# Designing a minibinder against a putative nickel-responsive regulator

The target is a putative nickel-responsive regulator from Phycisphaerae.

Target sequence: MSTISRIGVSLETDLLKDFDRLIARKGFAIRSDAIREMIRQSLSEERIESPSSNAVAAIFLVYDHHTSGLTRKLNEMQHNQFYHVLASTHIHLDHHNCLETIFLKGKAGEIKKLADKLSTVRGVKLSRVNLVGLVD

Starting binder: MDYEDEDVTMRLQRNEDGKPVWIAKVPGKKESIILPLQVPPEEITEQEKRAIAEQAKKLVDMLD

Backbone model:
Amino acid sequence: MSTISRIGVSLETDLLKDFDRLIARKGFAIRSDAIREMIRQSLSEERIESPSSNAVAAIFLVYDHHTSGLTRKLNEMQHNQFYHVLASTHIHLDHHNCLETIFLKGKAGEIKKLADKLSTVRGVKLSRVNLVGLVD
Amino acid sequence: MDYEDEDVTMRLQRNEDGKPVWIAKVPGKKESIILPLQVPPEEITEQEKRAIAEQAKKLVDMLD
Repeated sequence: MSTISRIGVSLETDLLKDFDRLIARKGFAIRSDAIREMIRQSLSEERIESPSSNAVAAIFLVYDHHTSGLTRKLNEMQHNQFYHVLASTHIHLDHHNCLETIFLKGKAGEIKKLADKLSTVRGVKLSRVNLVGLVD
Repeated sequence: MDYEDEDVTMRLQRNEDGKPVWIAKVPGKKESIILPLQVPPEEITEQEKRAIAEQAKKLVDMLD
């Protein structure tokens, strides 16, 4: 048996405007339907990506190299029982933005934890994790 | 240990320090990217290479 609960949210006006444009493009007529579907999809993605699964992943980080904290953190990364770095690349996008891409394999849950940890480093502007393959 | 398909090539080379790198190129694009390897290339399976190559193609496309 399921019941409906009502919640209220506060959003910045420009964020809400962008959200309404996004959900209209996706074909939603009502905000609550869009929010419900987004919540269901996020929960489904979490279940599909079992934390104990072995995966190949790419972590994408955009950062301002002038803050320099990310470079030191990346140098401190070491192989452990949970993940191994396979390859990486560093691209200067412009004077204030670098793109770091880290390819690794390991436990999916640990890779997500690492990406979350890296995303909180000073100067990181964007963080994204793609699971690019599952390994046995 | 090279990787090649119709969309991307990754050629194994050594950098000036003698360490292994892949040079990723997309046919018809001028830009390439260098992928320093952090493990011996023989430890990377073909499935893992394909996954890396797919992401490397996106990076090359972004630079062009």

All structures and changes in binding here come from prediction, not experiment.

## Design 1

What does p.Ile52Tyr, in the binder's helix, do?

The modelled interface deteriorates from the start, which remains the current lead. Ile52 rests against target Leu86 and Phe103, whereas the variant cannot be placed reliably. Tyrosine may fit this hydrophobic site poorly.

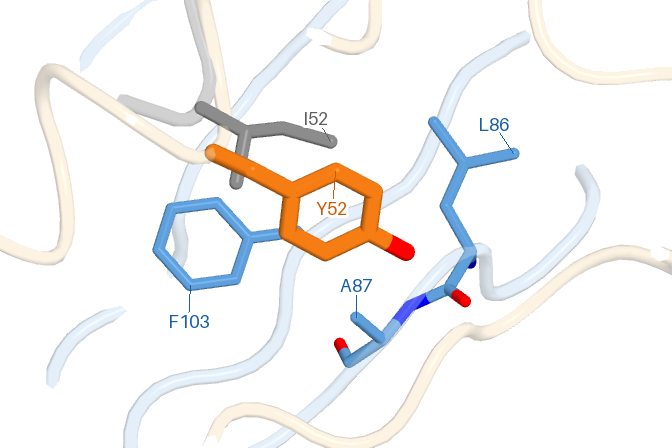
Mutation p.Ile52Tyr (old side chain gray, new orange) with target Leu86, Ala87 and Phe103 (blue). Each close-up shows one of several predicted models, with close polar atoms joined by dashes; some don't hold up in repeat predictions, and the text doesn't count them.

## Design 2

How does the smaller p.Ile52Ala fare?

It is also a poorer predicted binder, with no dependable pose. Alanine probably falls short of target Leu86 and Phe103, so both substitutions suggest a space suited to isoleucine's size.

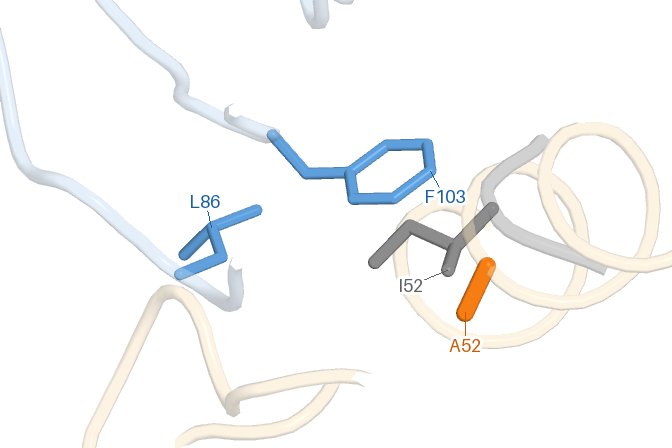
Mutation p.Ile52Ala with target Leu86 and Phe103.

## Design 3

What follows from pairing p.Glu48Arg and p.Met62Ile in the helix?

The modelled interface deteriorates. Originally, Glu48 touches target Val56 and forms a salt bridge with target Lys105, while Met62 meets target Leu99. The variant's placement is uncertain. Charge repulsion is plausible, but neither mutation is isolated.

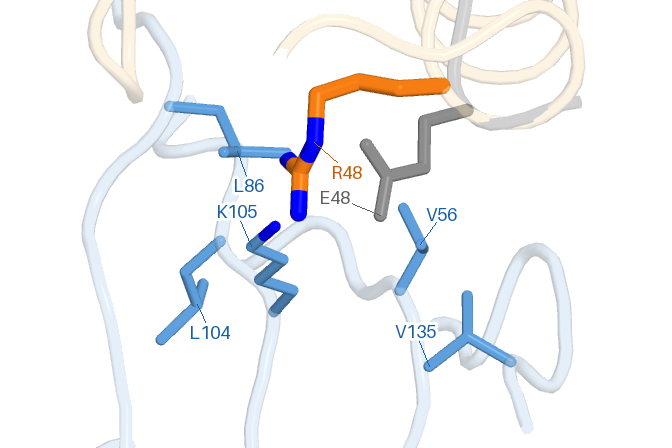
Mutation p.Glu48Arg with target Val56, Leu86 and Lys105.

## Design 4

Does reversing a loop charge with p.Glu16Lys matter?

Predicted binding is about the same. Neither side chain makes lasting contact with the target, which probably explains the tolerance.

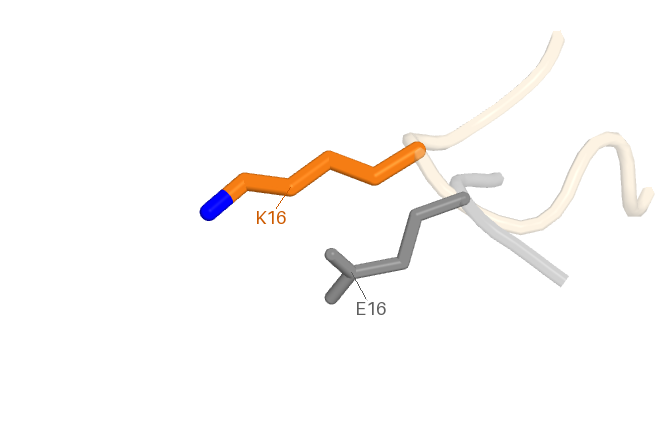
Mutation p.Glu16Lys, with no target residue close enough to draw.

## Design 5

What happens when p.Glu43Ala trims a loop side chain?

The modelled interface holds steady. Glutamate and alanine both merely graze target Lys105, so this charge apparently contributes little.

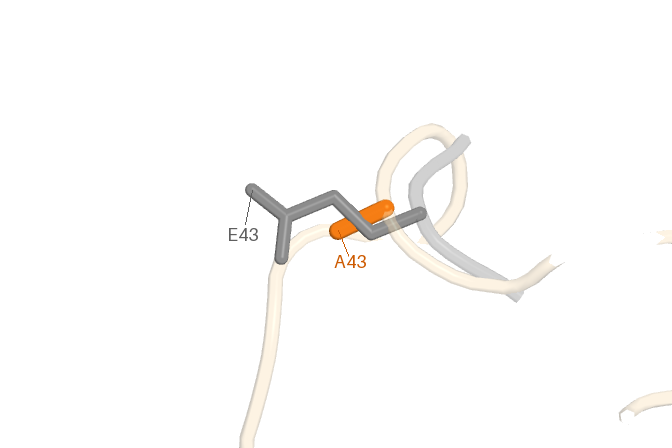
Mutation p.Glu43Ala in close-up.

## Design 6

What is the effect of p.Glu48Gln in the helix?

The result is a poorer predicted binder, without a trustworthy pose. Glutamine has roughly glutamate's shape but no charge, suggesting that the salt bridge to target Lys105 matters.

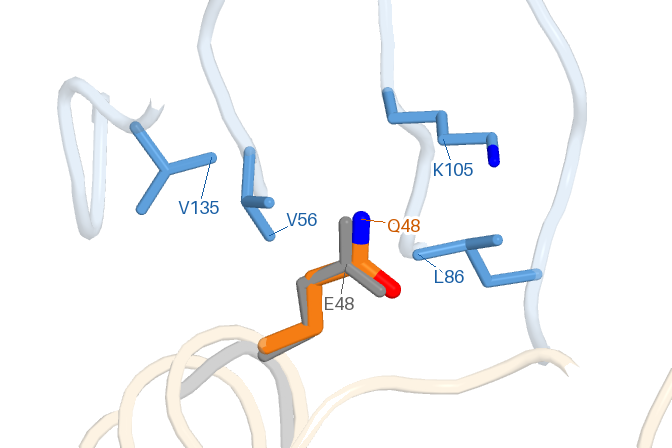
Mutation p.Glu48Gln with target Val56, Leu86 and Lys105.

## Design 7

How does the loop mutation p.Leu37Pro compare with the current lead?

The modelled interface deteriorates, and the binder's position becomes uncertain. Leu37 only brushes target Leu86 and Ala87, but its neighbours Pro36 and Gln38 form backbone hydrogen bonds with target Ser88 and Leu86. Proline might distort this pairing, or leucine itself may be needed.

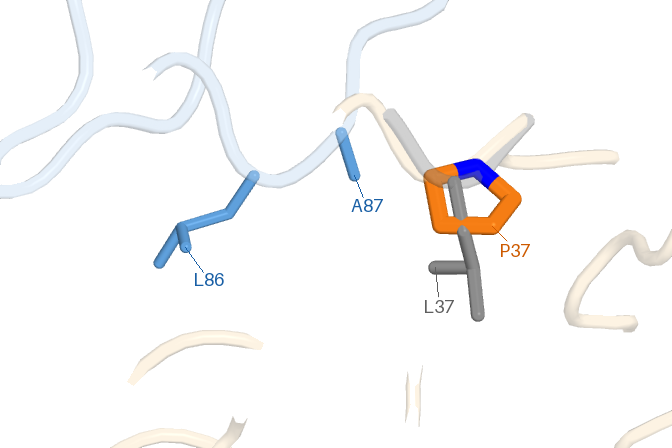
Mutation p.Leu37Pro with target Leu86 and Ala87.

## Design 8

What comes of putting a charge in the helix with p.Leu59Asp?

A poorer predicted binder results, with no convincing placement. Leu59 nestles against target Phe60 and Thr101, where burying a carboxylate is likely to be costly.

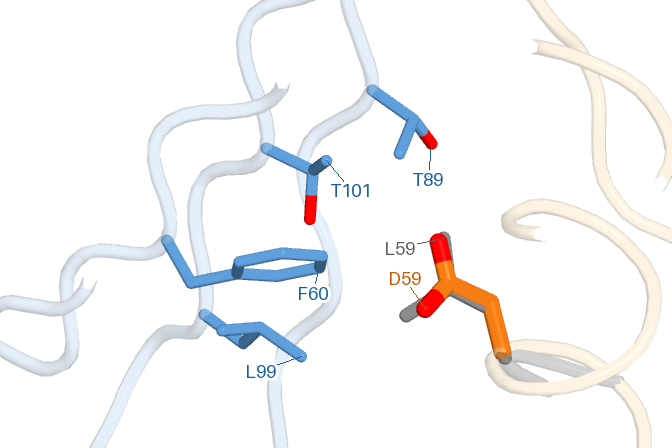
Mutation p.Leu59Asp with target Phe60, Leu99 and Thr101.

## Design 9

And what of the neutral p.Leu59Asn?

Again the modelled interface deteriorates and the pose is unreliable. Charge alone therefore seems an incomplete explanation: the patch at target Phe60 and Thr101 appears to need leucine's nonpolar bulk.

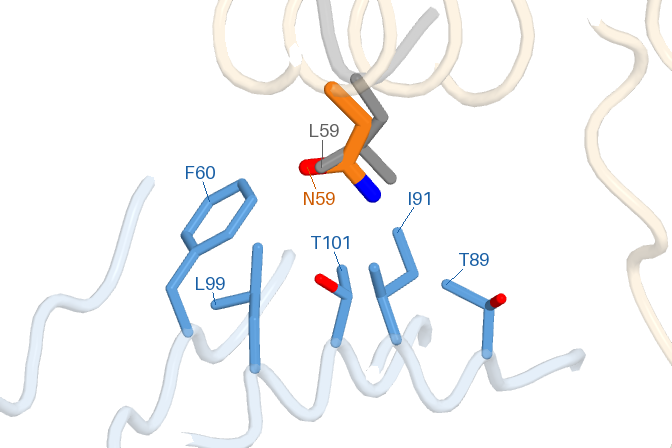
Mutation p.Leu59Asn with target Phe60, Leu99 and Thr101.

## Design 10

How do the loop mutations p.Leu37Gln and p.Glu43Arg perform together?

They make a poorer predicted binder that cannot be confidently positioned. Leu37 only skims target Leu86 and Ala87, as Glu43 does target Lys105, so these contacts do not explain the loss.

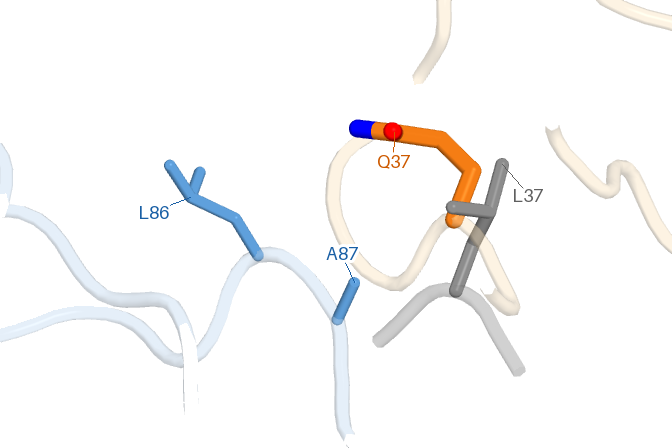
Mutation p.Leu37Gln with target Leu86 and Ala87.

## Design 11

What does p.Glu43Arg do alone?

Predicted binding roughly matches the start, still the current lead. Only the faint contact with target Lys105 disappears. This implicates p.Leu37Gln in the previous loss. With both proline and glutamine seemingly disfavored, Leu37 may support the binder's own structure.

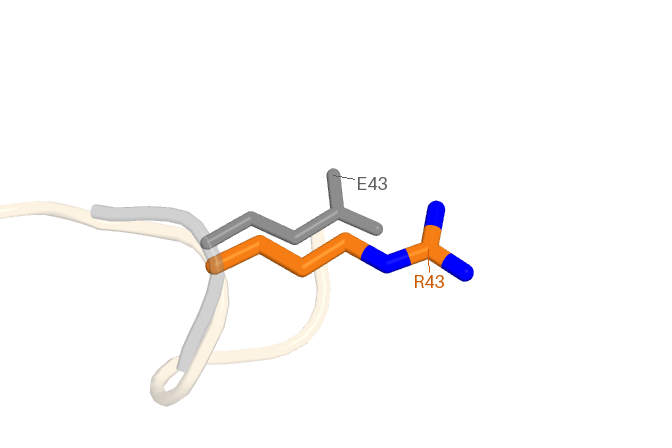
Mutation p.Glu43Arg in close-up.

## Design 12

What about another loop charge reversal, p.Glu31Arg?

The modelled interface improves, and this becomes the current lead. Neither residue touches the target consistently, so contacts offer no explanation. Longer-range electrostatics is one possibility.

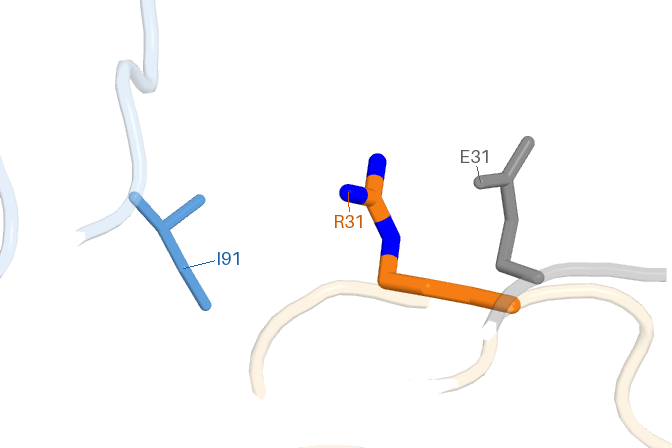
Mutation p.Glu31Arg with target Ile91.

## Design 13

With binder Arg31 retained, how does p.Glu48Phe fare?

It is a far poorer predicted binder, lacking a credible pose. A bulky, uncharged ring cannot replace the helix's salt bridge to target Lys105. Every replacement tried here removes the negative charge, a likely common cause.

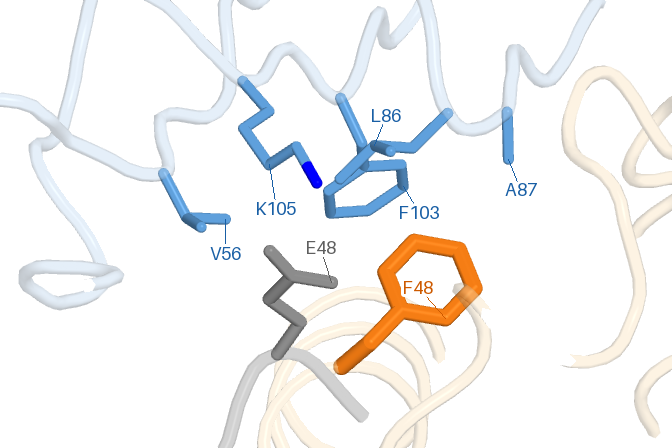
Mutation p.Glu48Phe with target Val56, Phe103 and Lys105.

## Design 14

What does p.Gln55Leu do in the middle of the helix?

The modelled interface improves greatly, giving a new current lead. Gln55 contacts target Ala58, Phe103 and Val132 and hydrogen-bonds to target Asn130. Leucine gives up that bond but packs against all four, plus target Val56 and Ala57. Binder Ala56 and Lys58 also gain contacts, with target Phe103 and Asn130 respectively. Covering this largely hydrophobic surface probably outweighs the lost bond.

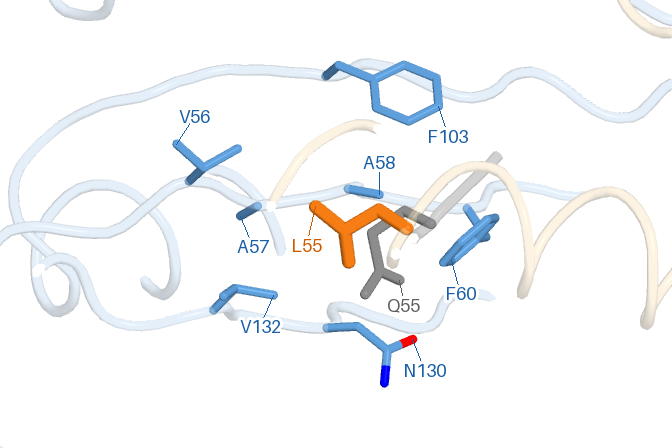
Mutation p.Gln55Leu with target Val56, Ala57, Ala58, Phe103, Asn130 and Val132.

## Design 15

What results from combining p.Ile33Thr, in a binder strand, with p.Lys58Arg in the helix?

This design is a poorer predicted binder than the current lead. Threonine loses isoleucine's glancing contact with target Ile91, while arginine, like lysine, lies against target Asn130. Either mutation could be responsible.

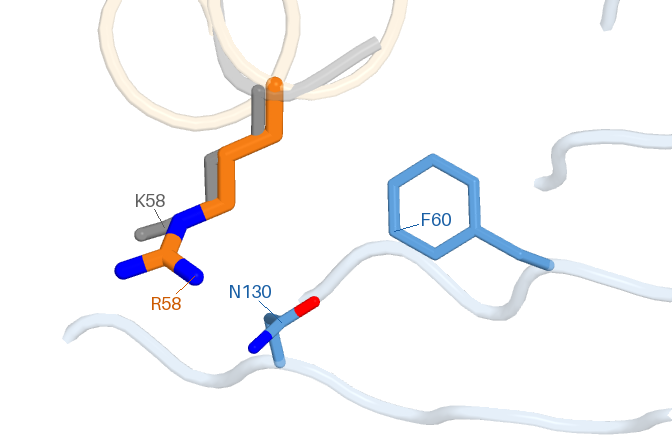
Mutation p.Lys58Arg with target Phe60 and Asn130.

## Design 16

How does p.Gln38Lys, in a loop, fare alongside p.Lys58Ile?

The pair yields a better predicted binder, and both join the current lead. Lys38 keeps glutamine's contacts with target Val85, Leu86 and Ala87, including the backbone hydrogen bond to Leu86. Ile58 still meets target Asn130 and adds target Phe60. That hydrophobic contact may help, although neither mutation is tested alone.

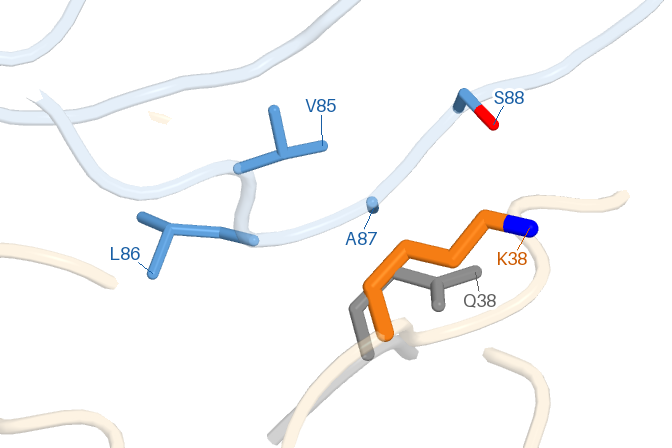
Mutation p.Gln38Lys with target Val85, Leu86, Ala87 and Ser88.

## Design 17

Does enlarging a strand residue through p.Ile34Trp change anything?

The modelled interface is essentially unchanged, and the mutation is not kept. Both residues hydrogen-bond to target Thr89 through the backbone, which probably makes side-chain size unimportant.

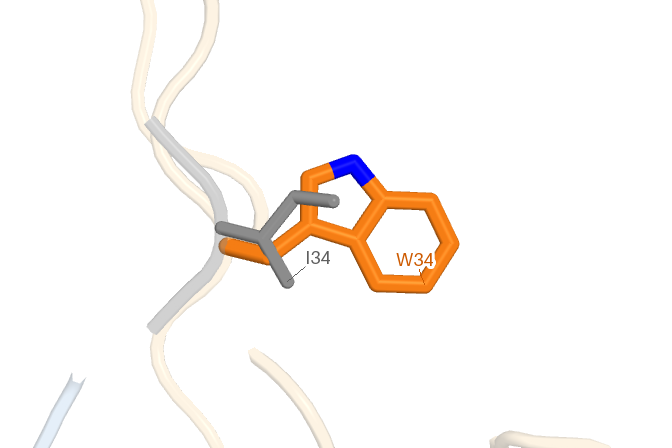
Mutation p.Ile34Trp in close-up.

## Design 18

What is the effect of p.Ala56Leu in the helix?

Predicted binding stays about level, so the current lead stands. Leucine touches target Phe103 as alanine does. Binder Leu35 gains contacts with target Ala87 and Ser88, but to no evident benefit.

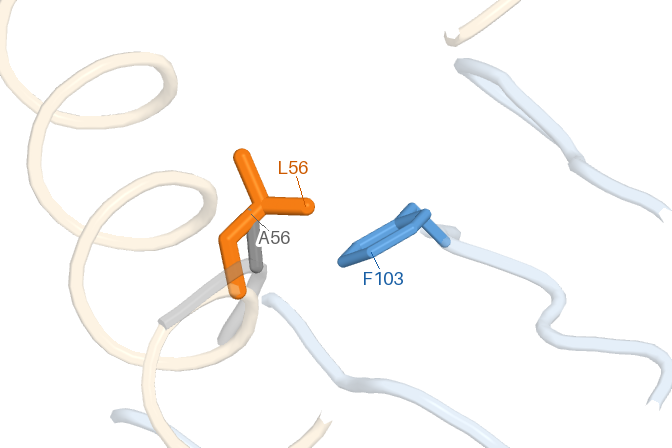
Mutation p.Ala56Leu with target Phe103.

## What the predictions favor

Design 16 is the best overall, carrying p.Glu31Arg, p.Gln38Lys, p.Gln55Leu and p.Lys58Ile. It is a far better predicted binder than the start, with a confidently modelled interface.

Final binder: MDYEDEDVTMRLQRNEDGKPVWIAKVPGKKRSIILPLKVPPEEITEQEKRAIAELAKILVDMLD

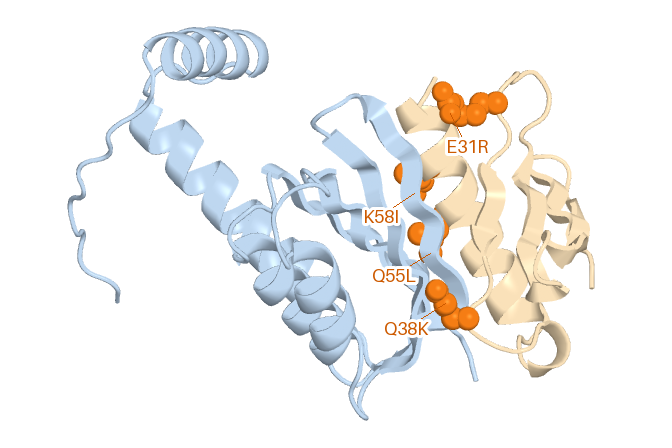
The final complex, with the target pale blue, the binder pale orange and the mutated side chains as orange spheres.

The predictions favor a helix that lays medium-sized aliphatic side chains across the target's strands: binder Ile52 on target Leu86 and Phe103, binder Leu55 on the patch around target Ala58, Phe103 and Val132, and binder Ile58 and Leu59 on target Phe60. They also favor a negative charge at binder position 48, opposite target Lys105, and arginine at binder position 31, for unclear reasons. Alongside the helix, the backbone of binder residues 34, 36 and 38 bonds to target Thr89, Ser88 and Leu86.

In the binder, the predictions argue against removing the charge at 48, using tyrosine or alanine at 52, placing polar residues at 55 or 59, and replacing Leu37 with proline or, probably, glutamine.